User: The target is the phosphohistidine phosphatase SixA from unclassified Planctomycetota.

Target sequence: MKVYLVRHGDAVSSGVDPQRPLSEQGRADIRKIASFIKPLEISVEHIWHSGKARAAQTAEIIAGAVDVERNCSARDGLGPNDDATSIADELDAYDTDLMIVGHLPFLWNLTSLLVASKETADVVAFDAGAIACLNHRDHGPWQINWMITPELLS

Starting nanobody, numbered sequentially: QVQLQESGGGLVQAGGSLRLSCAASGRDSDDVIMGWFRQAPGKEREFVATVNISSGSKVYADFVKGRFTLSRDNAKNMVYLQMNSLKPEDTAVYYCGALFPVKHGPFPILKAYWGQGTQVTVSS

Folding the sequences together gives this model.
């Protein structure tokens, strides 16, 4: 079973727009990532996002490049500063592929719990628009299969 | 270091055909997705067709609509794009691209590698 952890694209500052939607650069970066992941033939049951504009907009663009079996929806507990333990425990018991569009430091903490069974802030560098693919084998720990960023596609 | 070399571009009349070839060298794994992207003047580079080298699975962009066929020769590390029923809007530089998992520190990253491109021009 695989989980895809996505950091939202670059967003405008709260001074420009309090809702902090994706910037023009952020949208371009996410479209680039979407174009390159389409050949990977990713299929997930759900895309979950935090409900913040930047995460929802990122999820919407990526949903056009992956096969989403059920839906793309907001989910409580995925905010930037939310505790990742509950989501990590749920993922350990999940048996279908999922995508989560979120924020730092939440994604750092979630990745660390899955891979190292403890929270740290420095396990994986998530640039804006980065996607990490994590694999949970039946009897093993979580492993990072690969990571991709918009910069790596230039 | 992965290197890609395209060939087969040129000038062709609408309705005509071309076959693009891409030679890859320097890869040490079949865990790769290879294929073709194109870029028309003033536009962003867009996906055309790819193949997963290990599985043989192929993906085509919607605008292809059966006009292009991707094939491969793994023994020669070659990927081909047969382009039929060409239209003026197919005019672009066609790039061979490869997406590899590359070890960079504790885990692999996916990195895209590009050839220099081959010009395809379709006259009306």
């Amino acid at each position: 079973m695989k989980v895809y952890l996505v950091r939202h694209g670059d967003a405008v500052s709260s001074g420009v727009d309090p809702q902090r939607p994706l910037s023009e650069q952020g949208r371009a970066d996410i479209r680039k990532i979407a174009s390159f992941i389409k050949p990977l033939e990713i299929s997930v049951e759900h895309i979950w996002h935090s409900g913040k504009a930047r995460a929802a907009q990122t999820a919407e663009i990526i949903a056009g490049a992956v096969d989403v079996e059920r839906n793309c929806s907001a989910r409580d507990g995925l905010g930037p500063n939310d505790d990742a333990t509950s989501i990590a425990d749920e993922l350990d018991a999940y048996d279908t592929d999922l995508m989560i569009v979120g924020h730092l430091p939440f994604l750092w903490n979630l990745t660390s719990l899955l891979v190292a069974s403890k929270e740290t802030a420095d396990v994986v560098a998530f640039d804006a628009g980065a996607i990490a693919c994590l694999n949970h084998r039946d009897h093993g720990p979580w492993q990072i299969n690969w990571m991709i960023t918009p910069e790596l596609l230039s | 270091q992965v290197q890609l070399q395209e060939s087969g571009g040129g000038l062709v009349q609408a309705g005509g055909s071309l076959r693009l070839s891409c030679a890859a060298s320097g890869r040490d794994s079949d865990d790769v997705i290879m294929g073709w992207f194109r870029q028309a003047p003033g536009k962003e580079r867009e996906f055309v067709a790819t193949v997963n080298i290990s599985s043989g699975s192929k993906v085509y962009a919607d605008f292809v609509k059966g006009r292009f066929t991707l094939s491969r020769d793994n023994a020669k590390n070659m990927v081909y794009l047969q382009m039929n029923s060409l239209k003026p809007e197919d005019t672009a530089v066609y790039y061979c691209g490869a997406l590899f998992p590359v070890k960079h520190g504790p885990f692999p990253i996916l990195k895209a590698y590009w050839g220099q491109g081959t010009q395809v021009t379709v006259s009306s």

Expert: All structures and binding effects here are computed predictions, not measurements.

User: Could Phe107 to Leu with Leu110 to Gly, both in the binder's CDR3, boost binding?

Expert: No, the pair is predicted to reduce it, and no reliable pose emerges. Originally, Phe107 rests against target Val124, Ile144 and Met147, while Leu110 meets target Trp146 and Ile148. Shrinking both probably removes hydrophobic packing.

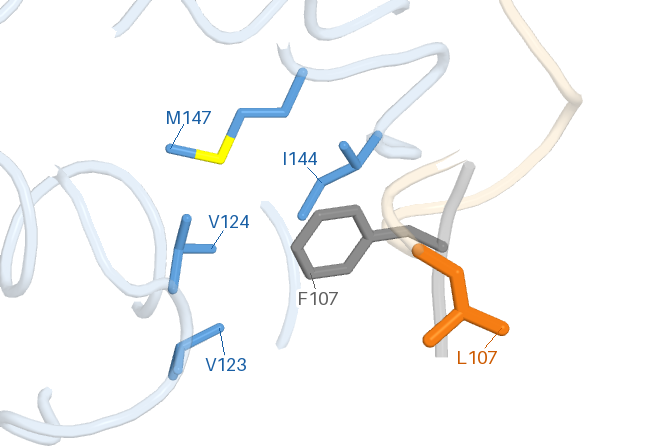
Phe107 to Leu overlaid on the parent's pose near Val124, Ile144 and Met147 (old side chain gray, new orange, target blue). These views use one predicted model apiece and draw its polar contacts as dashes; the text counts only contacts that most of the models share.

User: Which binds more tightly, the Pro108 to Ile variant or the parent sequence?

Expert: Neither; they look equivalent in the predictions, so Pro108 stays. Isoleucine loses proline's contact with target Asn145 but keeps the backbone hydrogen bond to Met147, which may matter more than the side chain.

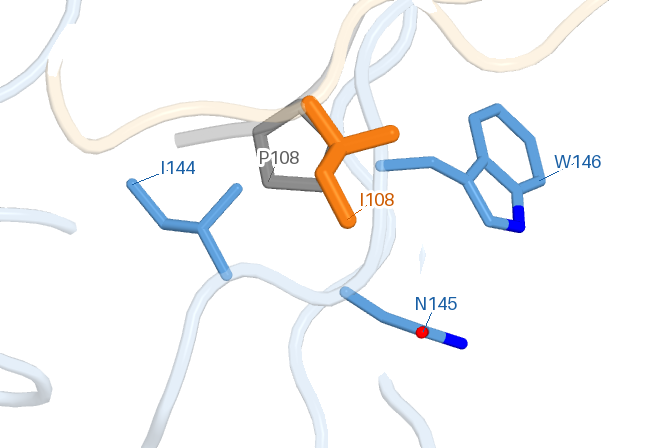
Pro108 to Ile beside target Ile144, Asn145 and Trp146.

User: Would Ile33 to Arg in CDR1 with Ser57 to Gly in CDR2 leave binding unaffected?

Expert: No, predicted binding drops, with no dependable pose. Ile33 only grazes target Pro39 and Leu40, a nonpolar spot that may dislike charge, and glycine lacks the hydroxyl Ser57 offers target Glu41. Either could be responsible.

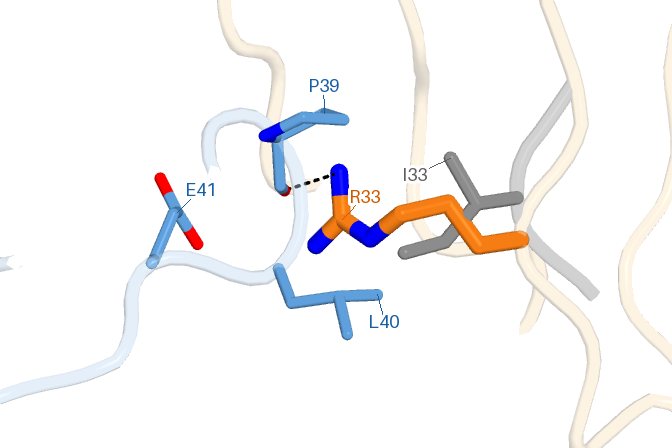
Ile33 to Arg near target Pro39, Leu40 and Glu41.

User: If built, would Ser55 to Thr with Ile109 to Val beat the parent sequence?

Expert: Most likely, by a large predicted margin, and this becomes the parent sequence. Position 55, in CDR2, makes no lasting contact either way. Val109 keeps isoleucine's contact with target Leu152 and adds Met147, while binder Phe107, Pro108 and Lys111 gain target Val123, Trp146 and Leu152, respectively. CDR3 may seat more snugly, though neither substitution is isolated.

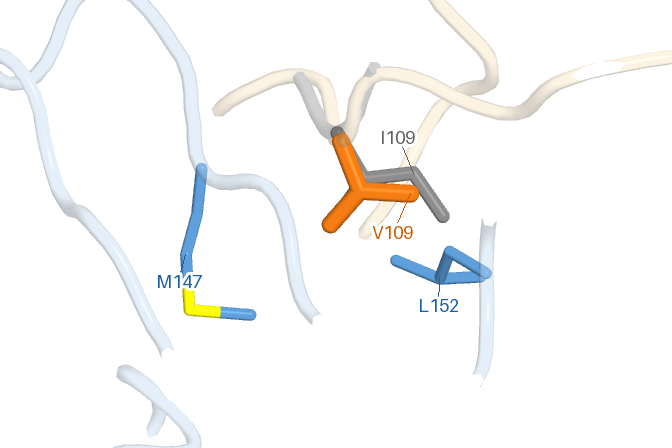
Ile109 to Val beside target Met147 and Leu152.

User: Is Leu110 to Phe a gain-of-affinity substitution?

Expert: No, it reduces predicted affinity here. The ring keeps leucine's contacts and reaches target Leu40, but binder Trp114 loses a hydrogen bond to the backbone of target Leu153. The extra bulk may shift neighbors in this background.

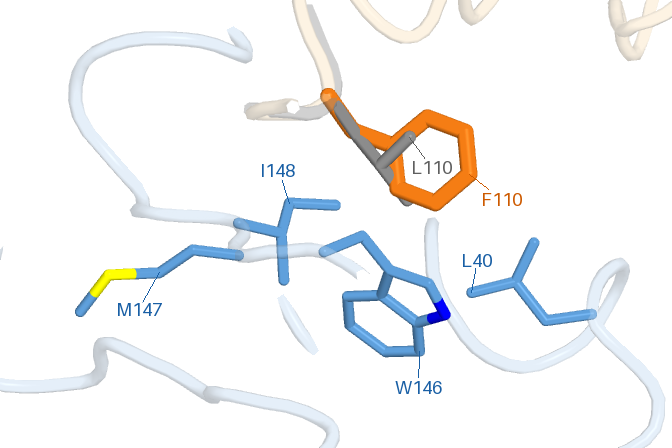
Leu110 to Phe among target Leu40, Trp146 and Ile148.

User: Is Phe107 to Trp with Lys111 to Met expected to enhance or reduce affinity?

Expert: It is expected to reduce it sharply. Met111 still touches target Leu152, but Trp107 loses target Val124 and Met147, and binder Glu44 loses its salt bridge to target Arg31. Tryptophan may be too bulky, although methionine could contribute.

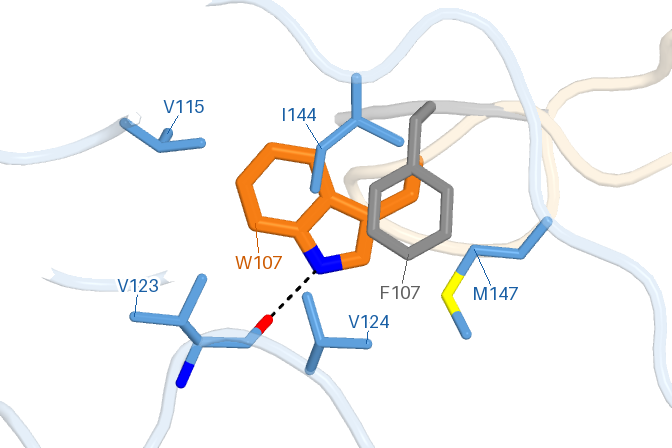
Phe107 to Trp near target Val123, Val124, Ile144 and Met147.

User: Could Leu110 to Ala strengthen binding?

Expert: No, it is predicted to weaken it greatly, leaving no credible pose. A methyl group probably cannot fill leucine's space against target Trp146 and Ile148.

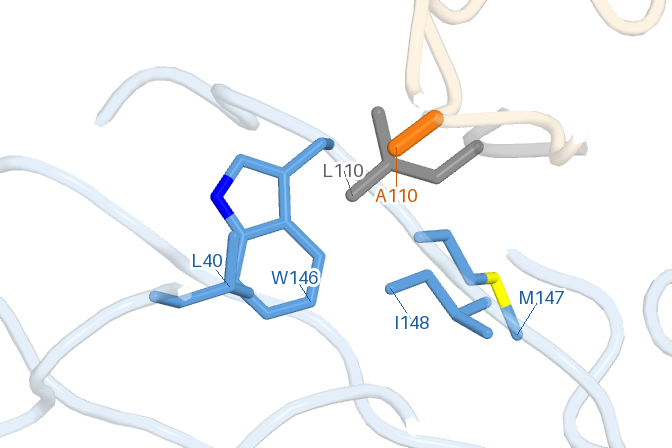
Leu110 to Ala facing target Trp146 and Ile148.

User: Which binds more tightly, Leu110 to Gln or the parent sequence?

Expert: The parent sequence, by far, in the predictions; the variant finds no convincing pose. Glutamine has the reach, but its polar amide likely suits that hydrophobic patch poorly.

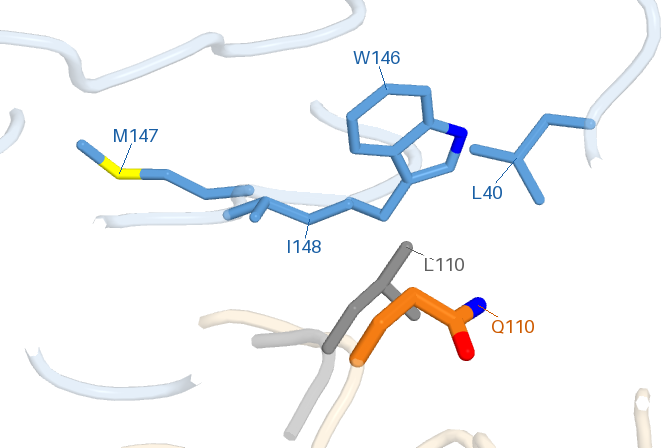
Leu110 to Gln near target Leu40, Trp146 and Ile148.

User: Would Phe107 to Tyr leave binding unaffected?

Expert: Yes, predicted binding is essentially unchanged, and Phe107 stays. Tyrosine retains target Val124, Ile144 and Met147 and hydrogen-bonds to the Ala125 backbone. It loses Val123, however, and binder Lys111 leaves target Leu152, so the effects may cancel.

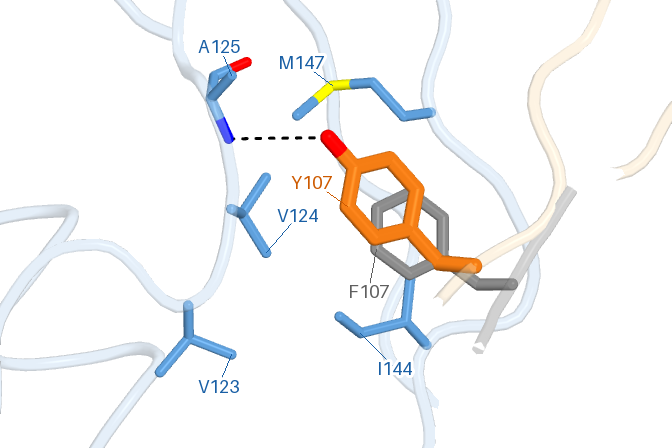
Phe107 to Tyr beside target Val124, Ala125, Ile144 and Met147.

User: Would Ser57 to Asp with Leu110 to Phe beat the parent sequence?

Expert: Probably not; it is predicted to fall far short, without a trustworthy pose. Phe110 alone costs less, which suggests aspartate adds harm, plausibly by repelling target Glu41 where serine makes a hydrogen bond.

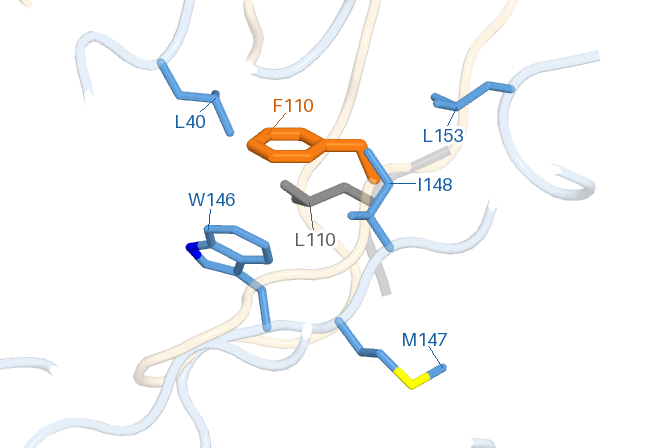
Leu110 to Phe overlaid on the parent's pose near target Trp146 and Ile148.

User: Does Ser57 to Thr with Leu110 to Val gain affinity?

Expert: No, predicted affinity falls steeply, and the pose is uncertain. Threonine keeps a hydroxyl for target Glu41, whereas valine may be too short for Trp146 and Ile148, but their effects cannot be separated.

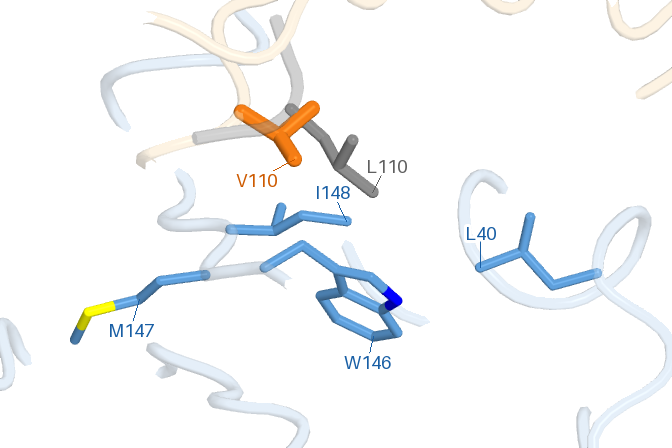
Leu110 to Val facing target Trp146 and Ile148.

User: Should Val59 to Ile with Leu110 to Val enhance or reduce affinity?

Expert: A large reduction is expected, again with no settled pose. Val59, in CDR2, touches target Glu41 in the parent sequence. Both designs carrying Val110 fare badly, which points toward it without proving the case.

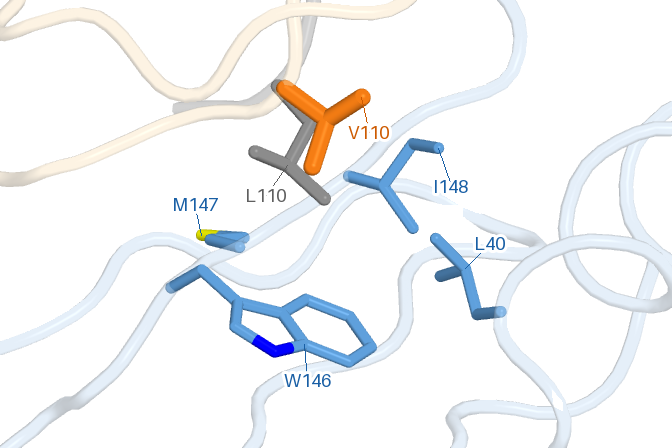
Leu110 to Val near target Leu40, Trp146 and Ile148.

User: Could Thr50 to Val with Leu110 to Ile boost binding?

Expert: No, the pair is predicted to reduce it. Val50, in CDR2, still meets target Pro39, and Ile110 adds Leu40 to leucine's contacts. Yet the Glu44 salt bridge disappears, and binder Lys111 and Ala112 lose target Leu152 and Phe36. Altered branching at 110 might displace the loop, though Val50 may share responsibility.

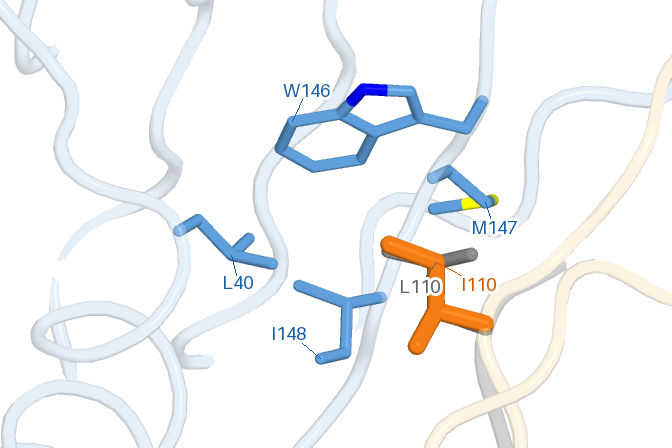
Leu110 to Ile among target Leu40, Trp146 and Ile148.

User: Which binds more tightly, Leu110 to Arg or the parent sequence?

Expert: The parent sequence, by a wide predicted margin. Arginine yields no reliable pose, probably because burying a charge against target Trp146 and Ile148 is costly.

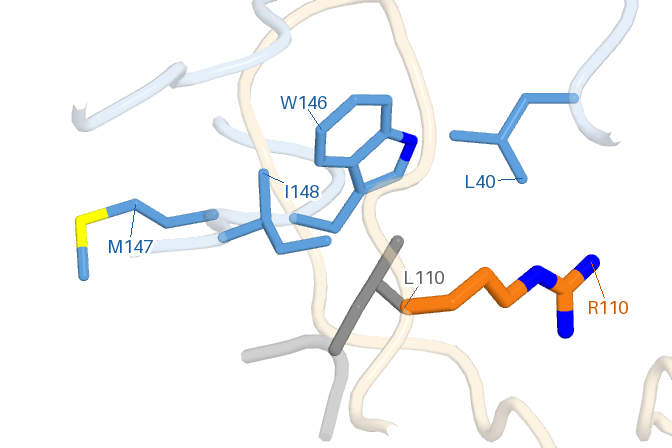
Leu110 to Arg overlaid on the parent's pose near target Trp146 and Ile148.

User: Would Phe107 to Tyr with Pro108 to Tyr leave binding unaffected?

Expert: Yes, predictions put it about level, so neither is kept. Tyr107 holds target Ile144 and Met147 but loses Val123 and Val124. Tyr108 gives up proline's packing against target Asn145 and Trp146, yet forms backbone hydrogen bonds with both Asn145 and Met147. Unlike proline, it has a backbone NH to donate, which may compensate.

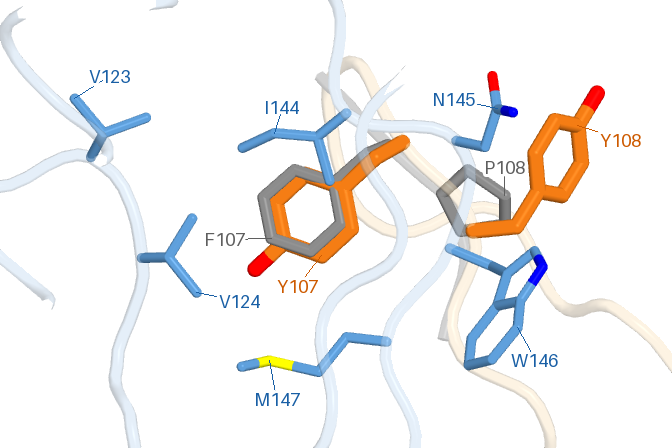
Phe107 to Tyr and Pro108 to Tyr along target Ile144 through Met147.

User: Would Asp31 to Ile, in CDR1, beat the parent sequence?

Expert: Most likely; predicted binding improves, making this the parent sequence. Neither side chain contacts the target steadily, so the effect seems indirect. Binder Ile33 gains target Leu40, Thr55 hydrogen-bonds to Glu41, and Val59 reaches Lys38, while the Glu44 salt bridge and binder Phe47's contacts with target Ser35 and Lys38 fade. These shifts do not clearly explain the gain.

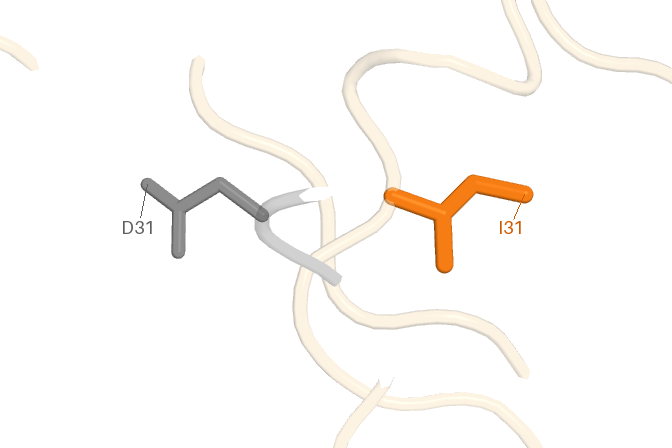
Asp31 to Ile, with the old binder overlaid on the new pose and no target residue close enough to draw.

User: Does Ser57 to Val with Leu110 to Phe gain affinity?

Expert: Yes, predicted affinity improves, and both enter the parent sequence. Val57 lies against target Glu41 instead of hydrogen-bonding to it, and Phe110 preserves leucine's contacts. Binder Asn52 replaces Thr50 against target Pro39, and binder Trp114 gains Ser154. Since Phe110 alone hurts the earlier parent, Val57 or the Ile31 background may change how it fits.

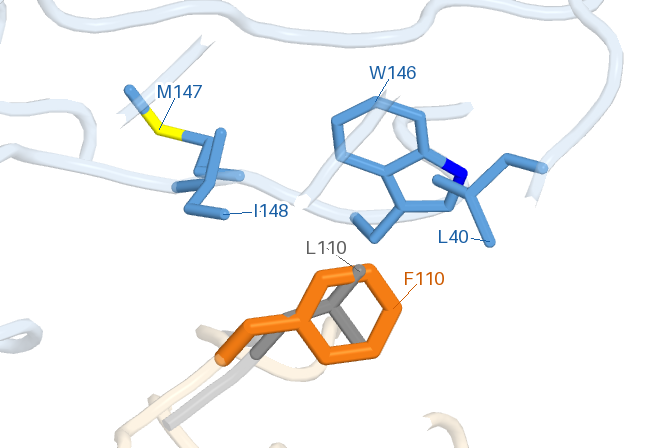
Leu110 to Phe beside target Trp146, Met147 and Ile148.

User: Is Thr55 to Met with Val109 to Tyr expected to enhance or reduce affinity?

Expert: It is expected to reduce it greatly. Position 55 only brushes the target either way. Tyr109 keeps valine's contacts and adds target Thr149 and a hydrogen bond to the Ala125 backbone, but binder His104 and Pro106 lose target Val123 and Thr120. The ring may push that part of CDR3 away, though Met55 is not excluded.

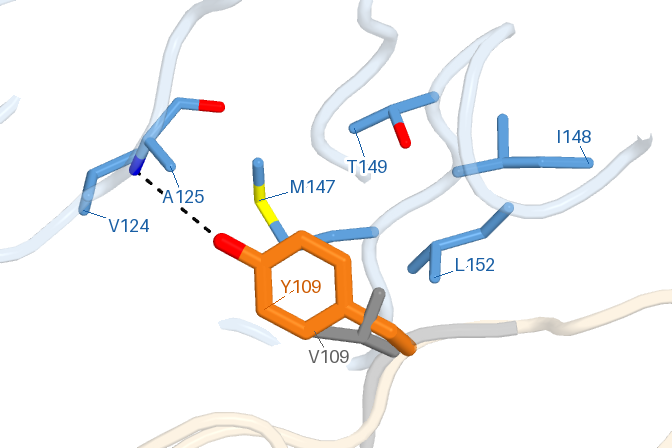
Val109 to Tyr near target Ala125, Met147, Thr149 and Leu152.

User: Which design is best overall?

Expert: The one carrying Ile31, Thr55, Val57, Val109 and Phe110. It has a confidently modelled interface and is predicted to bind far better than the start.

Final sequence: QVQLQESGGGLVQAGGSLRLSCAASGRDSDIVIMGWFRQAPGKEREFVATVNISTGVKVYADFVKGRFTLSRDNAKNMVYLQMNSLKPEDTAVYYCGALFPVKHGPFPVFKAYWGQGTQVTVSS

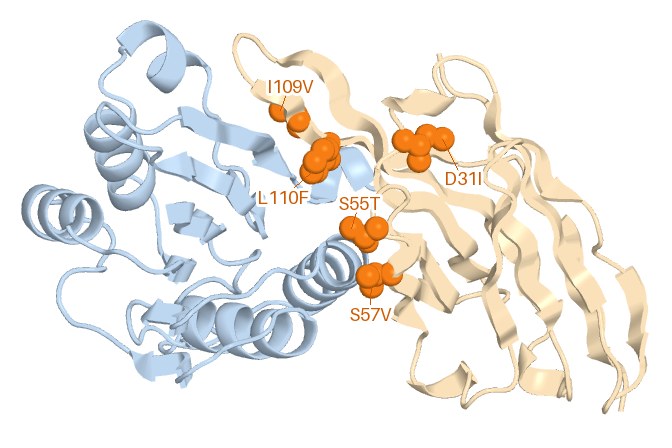
The final complex, with target pale blue, binder pale orange and substituted side chains as orange spheres.

User: What does this target want from a binder?

Expert: The predictions favor a CDR3 lying along the target's Ile144 to Ile148 strand, with binder positions 108 and 110 making backbone hydrogen bonds to Met147. Position 110 needs a sizable hydrophobe against target Trp146 and Ile148: leucine, or phenylalanine in a suitable background. Position 107 suits phenylalanine or tyrosine, 109 appears to suit compact valine, and 108 tolerates variety. Around this core, binder Phe37, Ala112 and Trp114 cover target Phe36, while uncharged CDR1 and CDR2 residues meet target Lys38 through Glu41.

The predictions disfavor small, polar or charged side chains at 110. Less certainly, since these come only in pairs, they argue against tryptophan at 107, tyrosine at 109, arginine at 33 and aspartate at 57.